Substitutions in a minibinder against a laccase domain-containing protein

The target is a laccase domain-containing protein from Actinomycetaceae.

Target sequence: MDQTHSTRVRVVDAISDHIDADALVVNLAEGPRTGLAVMVADCVPVCLSAAHGTILAAIHAGRTGLLGGILSATVRRIRRMSAEPISAFVGACICGQCYEVDRALWDDVAAVRPHMCTHTSWGTPSLDLREGVCSELREAGVDTIEHDLRCTRETPALHSYRRDPTCGRQALIISPSLRHAEAT

Starting binder: MKKKKETPKIKAVLEKIAEKEELPYFFIILSEEVYKEIEENGIYVIQVKDKDGNEYTIPLKKDGKL

Folding the sequences together gives this model.
């Protein structure tokens, strides 16, 4: 399995069959008219909408990307294009009651982001990735945050890598607003 | 050829969703078989139609790649 937990943000200026980033941003006023998607099975999928739906983002926030600041990096990139309000939607991900981690990792996170540190429902060290995403979005000045609060591990209809390493994926999708398409 | 079109399953699901709703965000479930095909082709784009017939091509960020 070839896994990469980078913090790269890519602005989409042309549709390509090869995109190598953990966050995608499109400015519909200047780039291709496209929606964005992010595939997950436990990691945190985040969509952003800015400038009245003319700037879209899709973000894959795994543990390493979250701790490396992928959310704030994406918001900063959007701020270079617009000062208008940003809305976020945080999709279903593994919850703090299920995301068991090593004690060593837990201790490392506790030193810098203690609010992410919790325990599983069976009493072992765990990280609350959703809380980490939400706190970073707030600190970056995101104006509204909506959630799908389902835990992927605890929801049989959703794929979870922790439950089944051979699972499929869900994709969180954000698509262009039709009203803004008519304005251009 | 590397730019073969998306599978019928993926395209059909997204067209159905776009024809039903006009939402800023939504999600879909990709079976293990569909995910394996996306993984084997490297990068994948999904075509979506909205209720007015406008078409969009959505680049997917691959989970767990690179």
């Amino acid at each position: 399995m070839d896994q990469t937990h980078s913090t790269r943000v890519r602005v989409v200026d042309a549709i390509s069959d090869h995109i190598d980033a953990d966050a995608l941003v499109v400015n519909l006023a200047e780039g291709p008219r496209t929606g964005l998607a992010v595939m997950v099975a436990d990691c945190v999928p985040v969509c952003l909408s800015a400038a009245h739906g003319t700037i879209l983002a899709a973000i894959h926030a795994g543990r390493t990307g979250l701790l490396g600041g992928i959310l704030s990096a994406t918001v900063r990139r959007i701020r270079r294009m617009s000062a208008e309000p940003i809305s976020a939607f945080v999709g279903a991900c593994i919850c703090g009651q299920c995301y068991e981690v090593d004690r060593a990792l837990w201790d490392d996170v506790a030193a810098v982001r203690p609010h992410m540190c919790t325990h599983t429902s069976w009493g072992t060290p765990s990280l609350d990735l959703r809380e980490g995403v939400c706190s970073e979005l707030r600190e970056a000045g995101v104006d509204t945050i909506e959630h799908d609060l389902r835990c992927t591990r605890e929801t049989p209809a959703l794929h979870s890598y922790r439950r089944d390493p051979t699972c499929g994926r869900q994709a969180l999708i954000i698509s262009p607003s039709l009203r803004h398409a008519e304005a251009t | 050829m590397k730019k073969k079109k998306e599978t019928p399953k993926i395209k059909a699901v997204l067209e159905k969703i776009a024809e039903k709703e006009e939402l800023p965000y939504f999600f879909i479930i990709l079976s293990e078989e569909v995910y394996k095909e996306i993984e084997e082709n490297g990068i994948y784009v999904i075509q979506v139609k909205d209720k007015d017939g406008n078409e969009y091509t959505i680049p997917l960020k691959k989970d767990g790649k690179l």

All structures and binding changes here are computed predictions, and none has been confirmed by measurement.

1. Does F26V+L30W+E32L reduce the binder's affinity for the target? Result: Yes, predicted affinity decreases. In the starting binder, which is the first template, F26 lies against target I173, L30 against target M39 and E32 against target T166. The new design has no reliable modelled pose, so the loss cannot be traced to any one contact. The template stays.

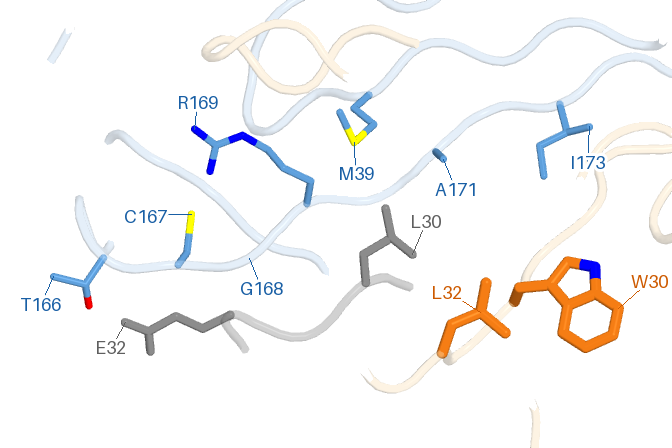
L30W and E32L are overlaid on the template's pose near target M39, T166 and R169, with old side chains gray, new ones orange and target residues blue. Each close-up shows one of several predicted models, with close polar atoms joined by dashes; the discussion ignores those that don't recur across predictions.

2. Is L30K+Y35H something you would regret ordering? Result: Probably; predicted binding gets worse. Binder L30 and the helix residue Y35 both cover target M39, and Y35 hydrogen-bonds to target R169. No dependable pose emerges, but a charged lysine and a smaller, more polar ring plausibly make a poorer cover for methionine.

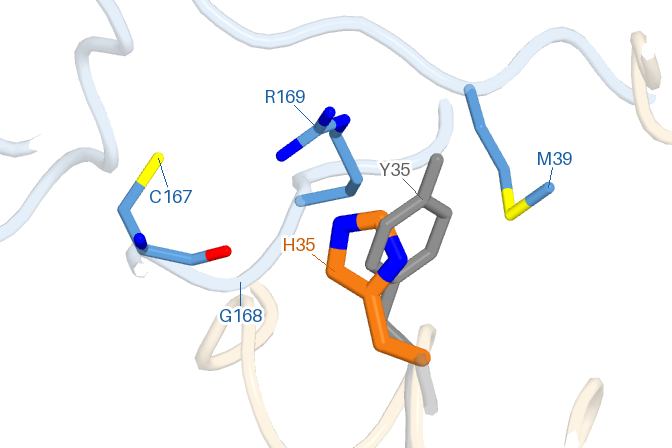
Y35H is overlaid on the template's pose near target M39 and R169.

3. Is Y25N+F26Y+L30S bad news for binding? Result: Yes, modelled binding suffers. Binder Y25 rests against target F89 and I174 and hydrogen-bonds to E146. Asparagine and serine remove nonpolar surface from the binding strand, while F26Y adds a hydroxyl near target I173. That may explain the loss, though the design cannot be placed with confidence.

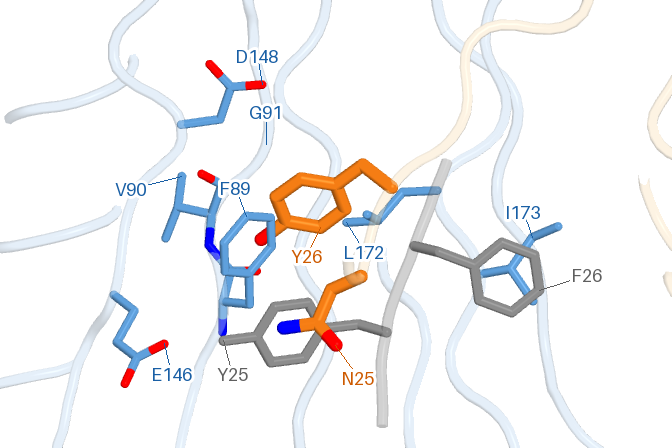
F26Y and Y25N are overlaid on the template's pose near target F89, E146 and I173.

4. Should L30Y+L60Y+K65T be considered a gain-of-binding design? Result: No, it is predicted to lose binding. Binder L30 and L60 both sit near target M39, whereas K65 has no lasting contact. The new rings might crowd that spot, but the pose is too uncertain to tell.

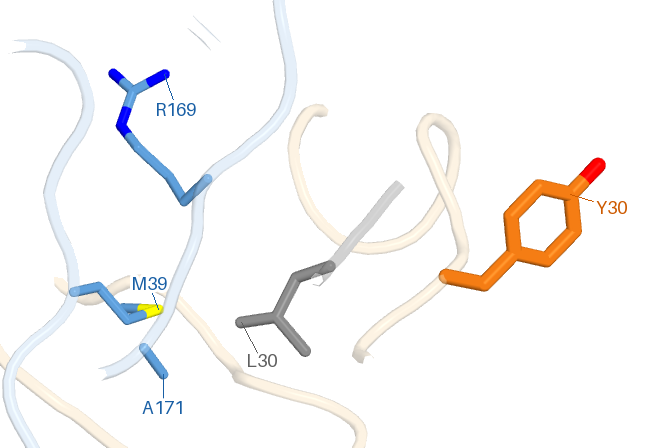
L30Y is overlaid on the template's pose near target M39, R169 and A171.

5. Is I28P+I38V an upgrade over the template? Result: No, it is a predicted downgrade, with no trustworthy pose. Binder I28 pairs its backbone with target A171, and I38 touches target M39. Proline lacks an amide hydrogen and fits strands poorly, so it probably disrupts the pairing, although the shorter valine may also contribute.

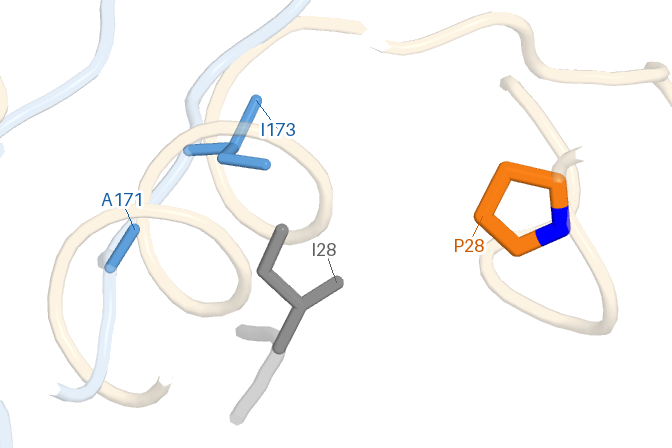
I28P is overlaid on the template's pose beside target A171 and I173.

6. Does Y25I+F27W+L60V leave the binder's affinity intact? Result: No, predicted affinity actually increases. Binder F27 touches target L158, Q170 and L172. Tryptophan leaves L158 but also reaches target V40, P45, G91, A92 and A171 and hydrogen-bonds to D148, suggesting a pocket suited to a large ring with a donor. Binder I25 trades the bond to target E146 for contact with L172, and V60 sits more snugly against target A37 and M39. This design becomes the template.

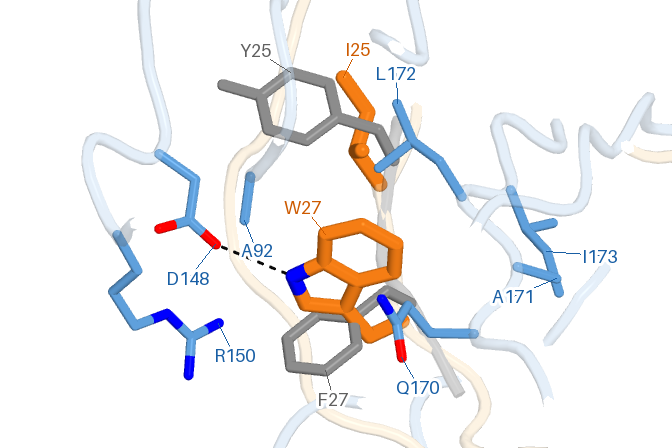
F27W and Y25I are shown with target A92, D148, Q170 and L172.

7. Does L23N+S31L+V48W reduce affinity? Result: Yes, computed affinity falls sharply. Binder L23 lies against target G53 and P176, S31 only grazes the target, and V48 makes no steady contact. With no credible pose, the cause is open: asparagine may be too small and polar, or tryptophan may disturb the binder's own fold.

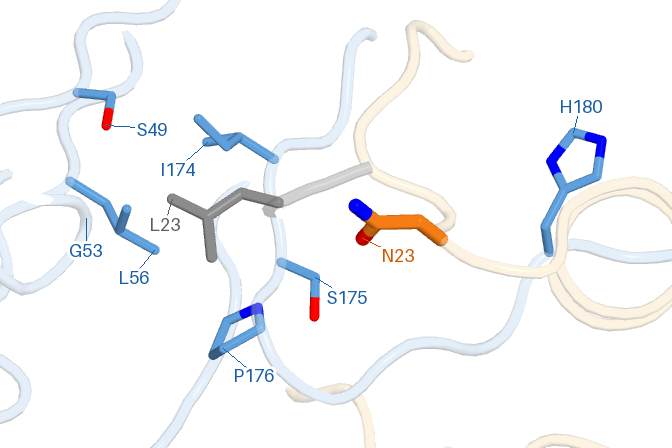
L23N is overlaid on the template's pose near target G53, L56 and P176.

8. Would you regret ordering P24K+Y44D? Result: No, it improves predicted binding. Binder Y44 simply leans on target H18, while aspartate hydrogen-bonds to the backbone of target H18 and I19. A small acceptor seems to suit this loop. Binder K24 keeps proline's backbone bond to target S175, and neighbouring E22 now pairs with target S177, perhaps because the strand extends more easily without proline. Both substitutions join the template.

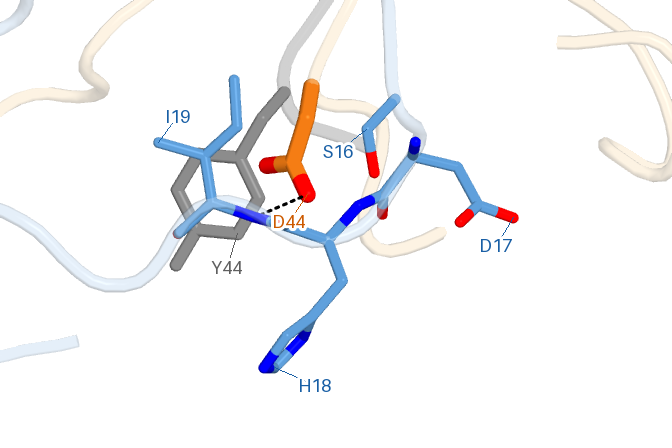
Y44D is shown beside target D17, H18 and I19.

9. Is L30W+S31Q bad news for binding? Result: Yes, predicted binding suffers badly, and no convincing pose remains. Binder L30 nestles against target M39 and R169, with its backbone bonded to H159 and R169, while S31 scarcely meets the target. Larger, smaller and charged replacements for L30 have all fared poorly, suggesting a close fit for leucine, though none is tested alone.

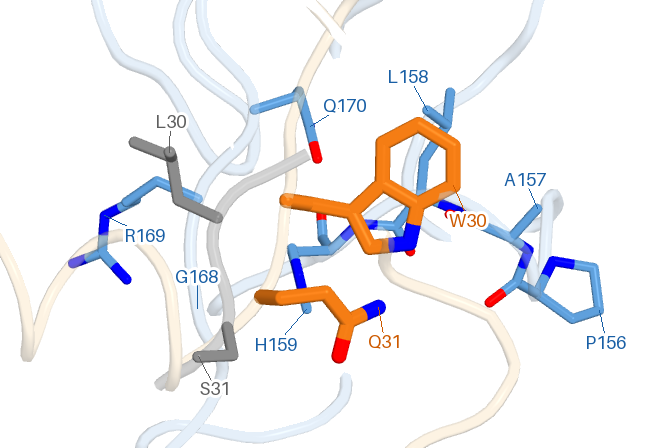
L30W and S31Q are overlaid on the template's pose near target H159, G168 and R169.

10. Does W27V+D44Y count as a gain-of-binding design? Result: No, the predicted loss is large. Binder V27 only brushes target Q170, A171 and L172, leaving the tryptophan pocket empty and losing the bond to D148. Binder Y44 loses hold of the target's H18 loop, and the pose shifts. Both sites probably matter, but their shares cannot be separated.

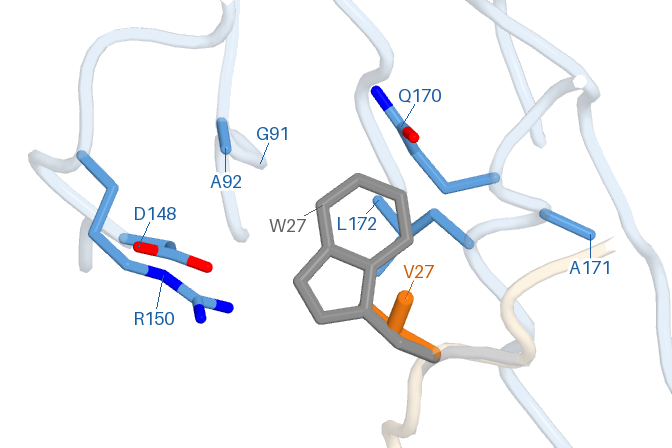
W27V is shown with target A92, D148, Q170 and L172.

11. Is P59Y+K61I an upgrade over the template? Result: Yes, it is a predicted upgrade. Binder Y59 keeps proline's backbone bond to target A37, adds one to G35, and reaches target V12 and I19 with its ring. Binder I61 gives up lysine's bond to target A21 but retains contact with L24 and V38 and adds A23 and A58. Fuller strand pairing and a better nonpolar fit are likely reasons. This design becomes the template.

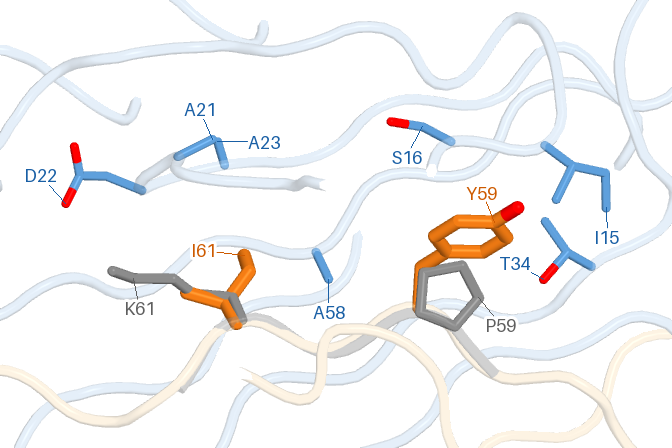
K61I and P59Y are shown with target D22, A23, T34 and A58.

12. Does E55D+T57S leave affinity intact? Result: No, predicted affinity drops. Binder position 55 is marginal to the interface with either acid. Binder S57 keeps the backbone pairing with target G35 and swaps a bond to T34 for one to R33. Farther away, binder E15 loses its salt bridge to target R150. The local contacts do not clearly explain the drop, though serine generally favors strands less than threonine does.

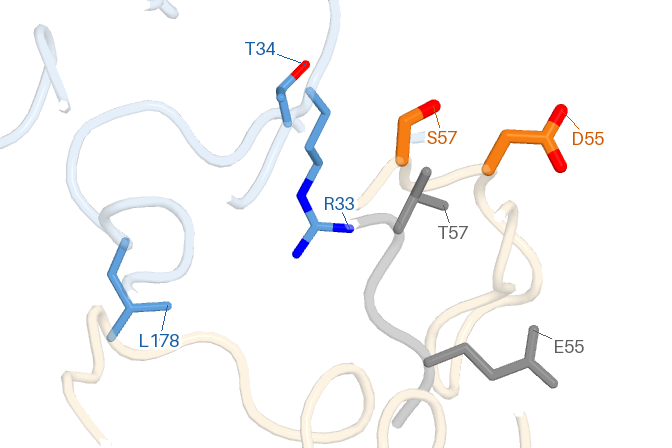
T57S and E55D are shown with target R33, T34 and L178.

13. Does E15A+E21A+I61G reduce affinity? Result: Yes, modelled affinity decreases greatly. Binder A15 touches target F89 but cannot form the salt bridge to R150, and binder A21 loses glutamate's contacts with target H52 and G53. Binder G61 vacates the hollow around target L24, V38 and A58 and loses its backbone bond to M39. Any of these losses could contribute.

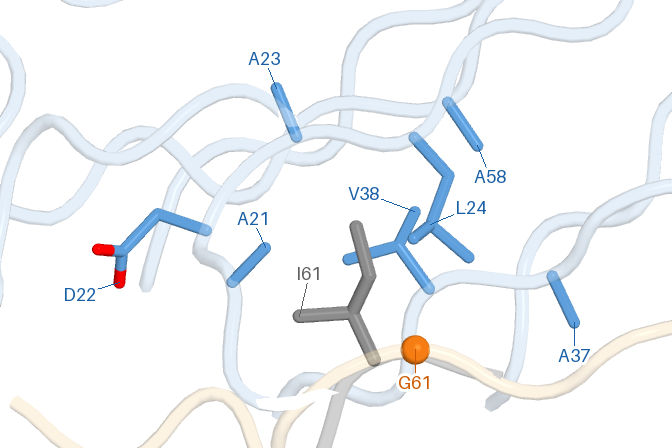
I61G is shown with target A23, L24, V38 and A58.

14. Is E22R+L23Y+V60L an order you would regret? Result: No, predicted binding improves. Binder R22 gives up a salt bridge to target R179 but stretches along G53 and T54 and hydrogen-bonds to H180 and the H52 backbone. Binder Y23 retains leucine's contacts with target G53 and L56, adds I174 and hydrogen-bonds to S49, so this site appears to suit a ring with a polar tip. Position 60 returns to leucine, still touching target M39. All three substitutions enter the template.

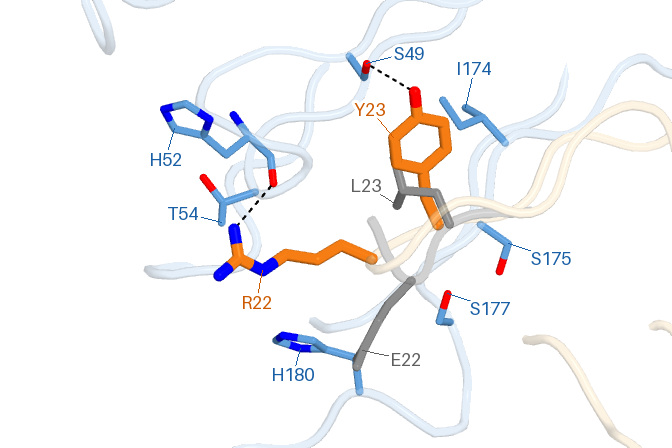
L23Y and E22R are shown with target S49, H52, I174 and H180.

15. Is R22H+D63F bad news for binding? Result: No, the prediction is about neutral. Binder H22 keeps the backbone pairing with target S177 but loses the bonds to H52 and H180. Binder F63 rests against target H60, giving up aspartate's salt bridge to R169 and its hydrogen bonds to M39, A41 and H60. The contacts do not explain why these losses cost so little. The template stays.

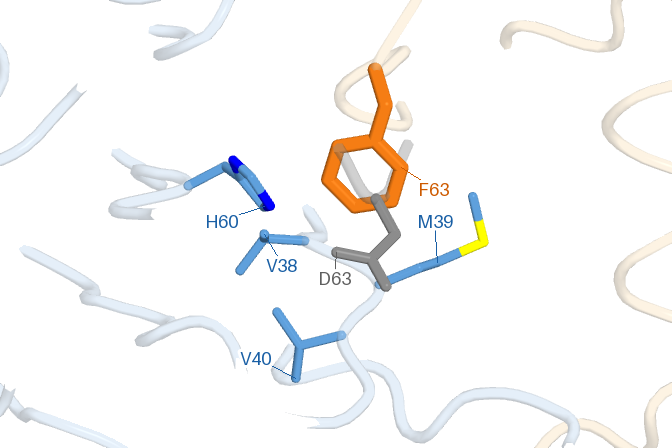
D63F is shown near target M39, V40 and H60, with the template overlaid on the new pose.

16. Should K3N+Y23L+F26I be considered a gain-of-binding design? Result: No, it is predicted to lose a great deal of binding. Binder L23 lacks tyrosine's contacts with target S49 and I174, and nearby bonds to S177 disappear. Binder I26 keeps its backbone pairing with target I173 but loses the side-chain contact. K3N removes only a glancing contact with target D17, so positions 23 and 26 are the likelier causes.

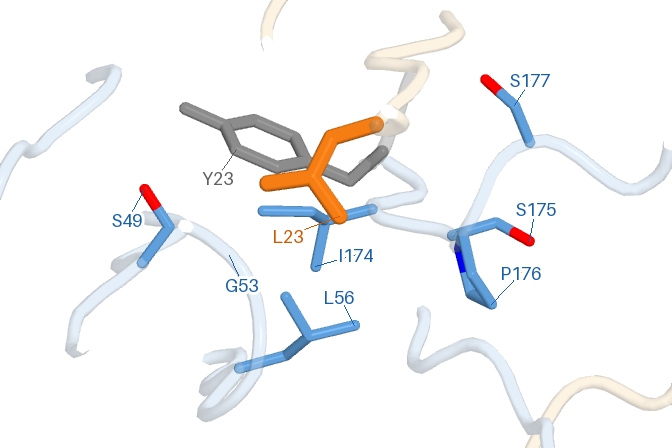
Y23L is shown with target S49, G53, L56 and I174.

The best design overall is design 14, which is predicted to bind far better than the starting binder. It carries E22R+L23Y+P24K+Y25I+F27W+Y44D+P59Y+K61I.

Final binder: MKKKKETPKIKAVLEKIAEKERYKIFWIILSEEVYKEIEENGIDVIQVKDKDGNEYTIYLIKDGKL

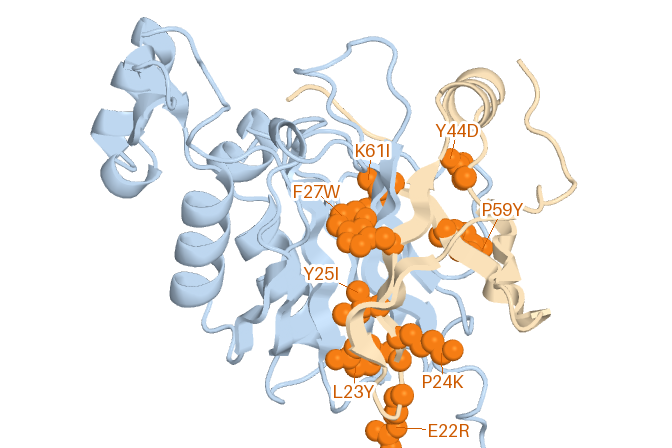
The whole final complex shows the target in pale blue and the binder in pale orange, with side chains that differ from the start as orange spheres.

The predictions favor a binder that pairs one stretch of backbone, positions 22 to 30, with target R169 to S177, and another, positions 57 to 63, with target G35 to M39. Because substitutions come in groups, individual preferences are inferences. Along the first stretch, the models favor tyrosine at 23 near target S49, isoleucine at 25 against F89, phenylalanine at 26 over I173, tryptophan at 27 beside D148 and leucine at 30 against M39. Along the second, they favor tyrosine at 59 toward target I19 and isoleucine at 61 between L24 and V38. Aspartate at 44 suits the backbone of the target's H18 loop, while the side chains at 22, 60 and 63 appear more negotiable.

The predictions argue against proline within the paired strands, against replacing binder L30, and against shrinking the side chains at binder positions 23, 27 and 61.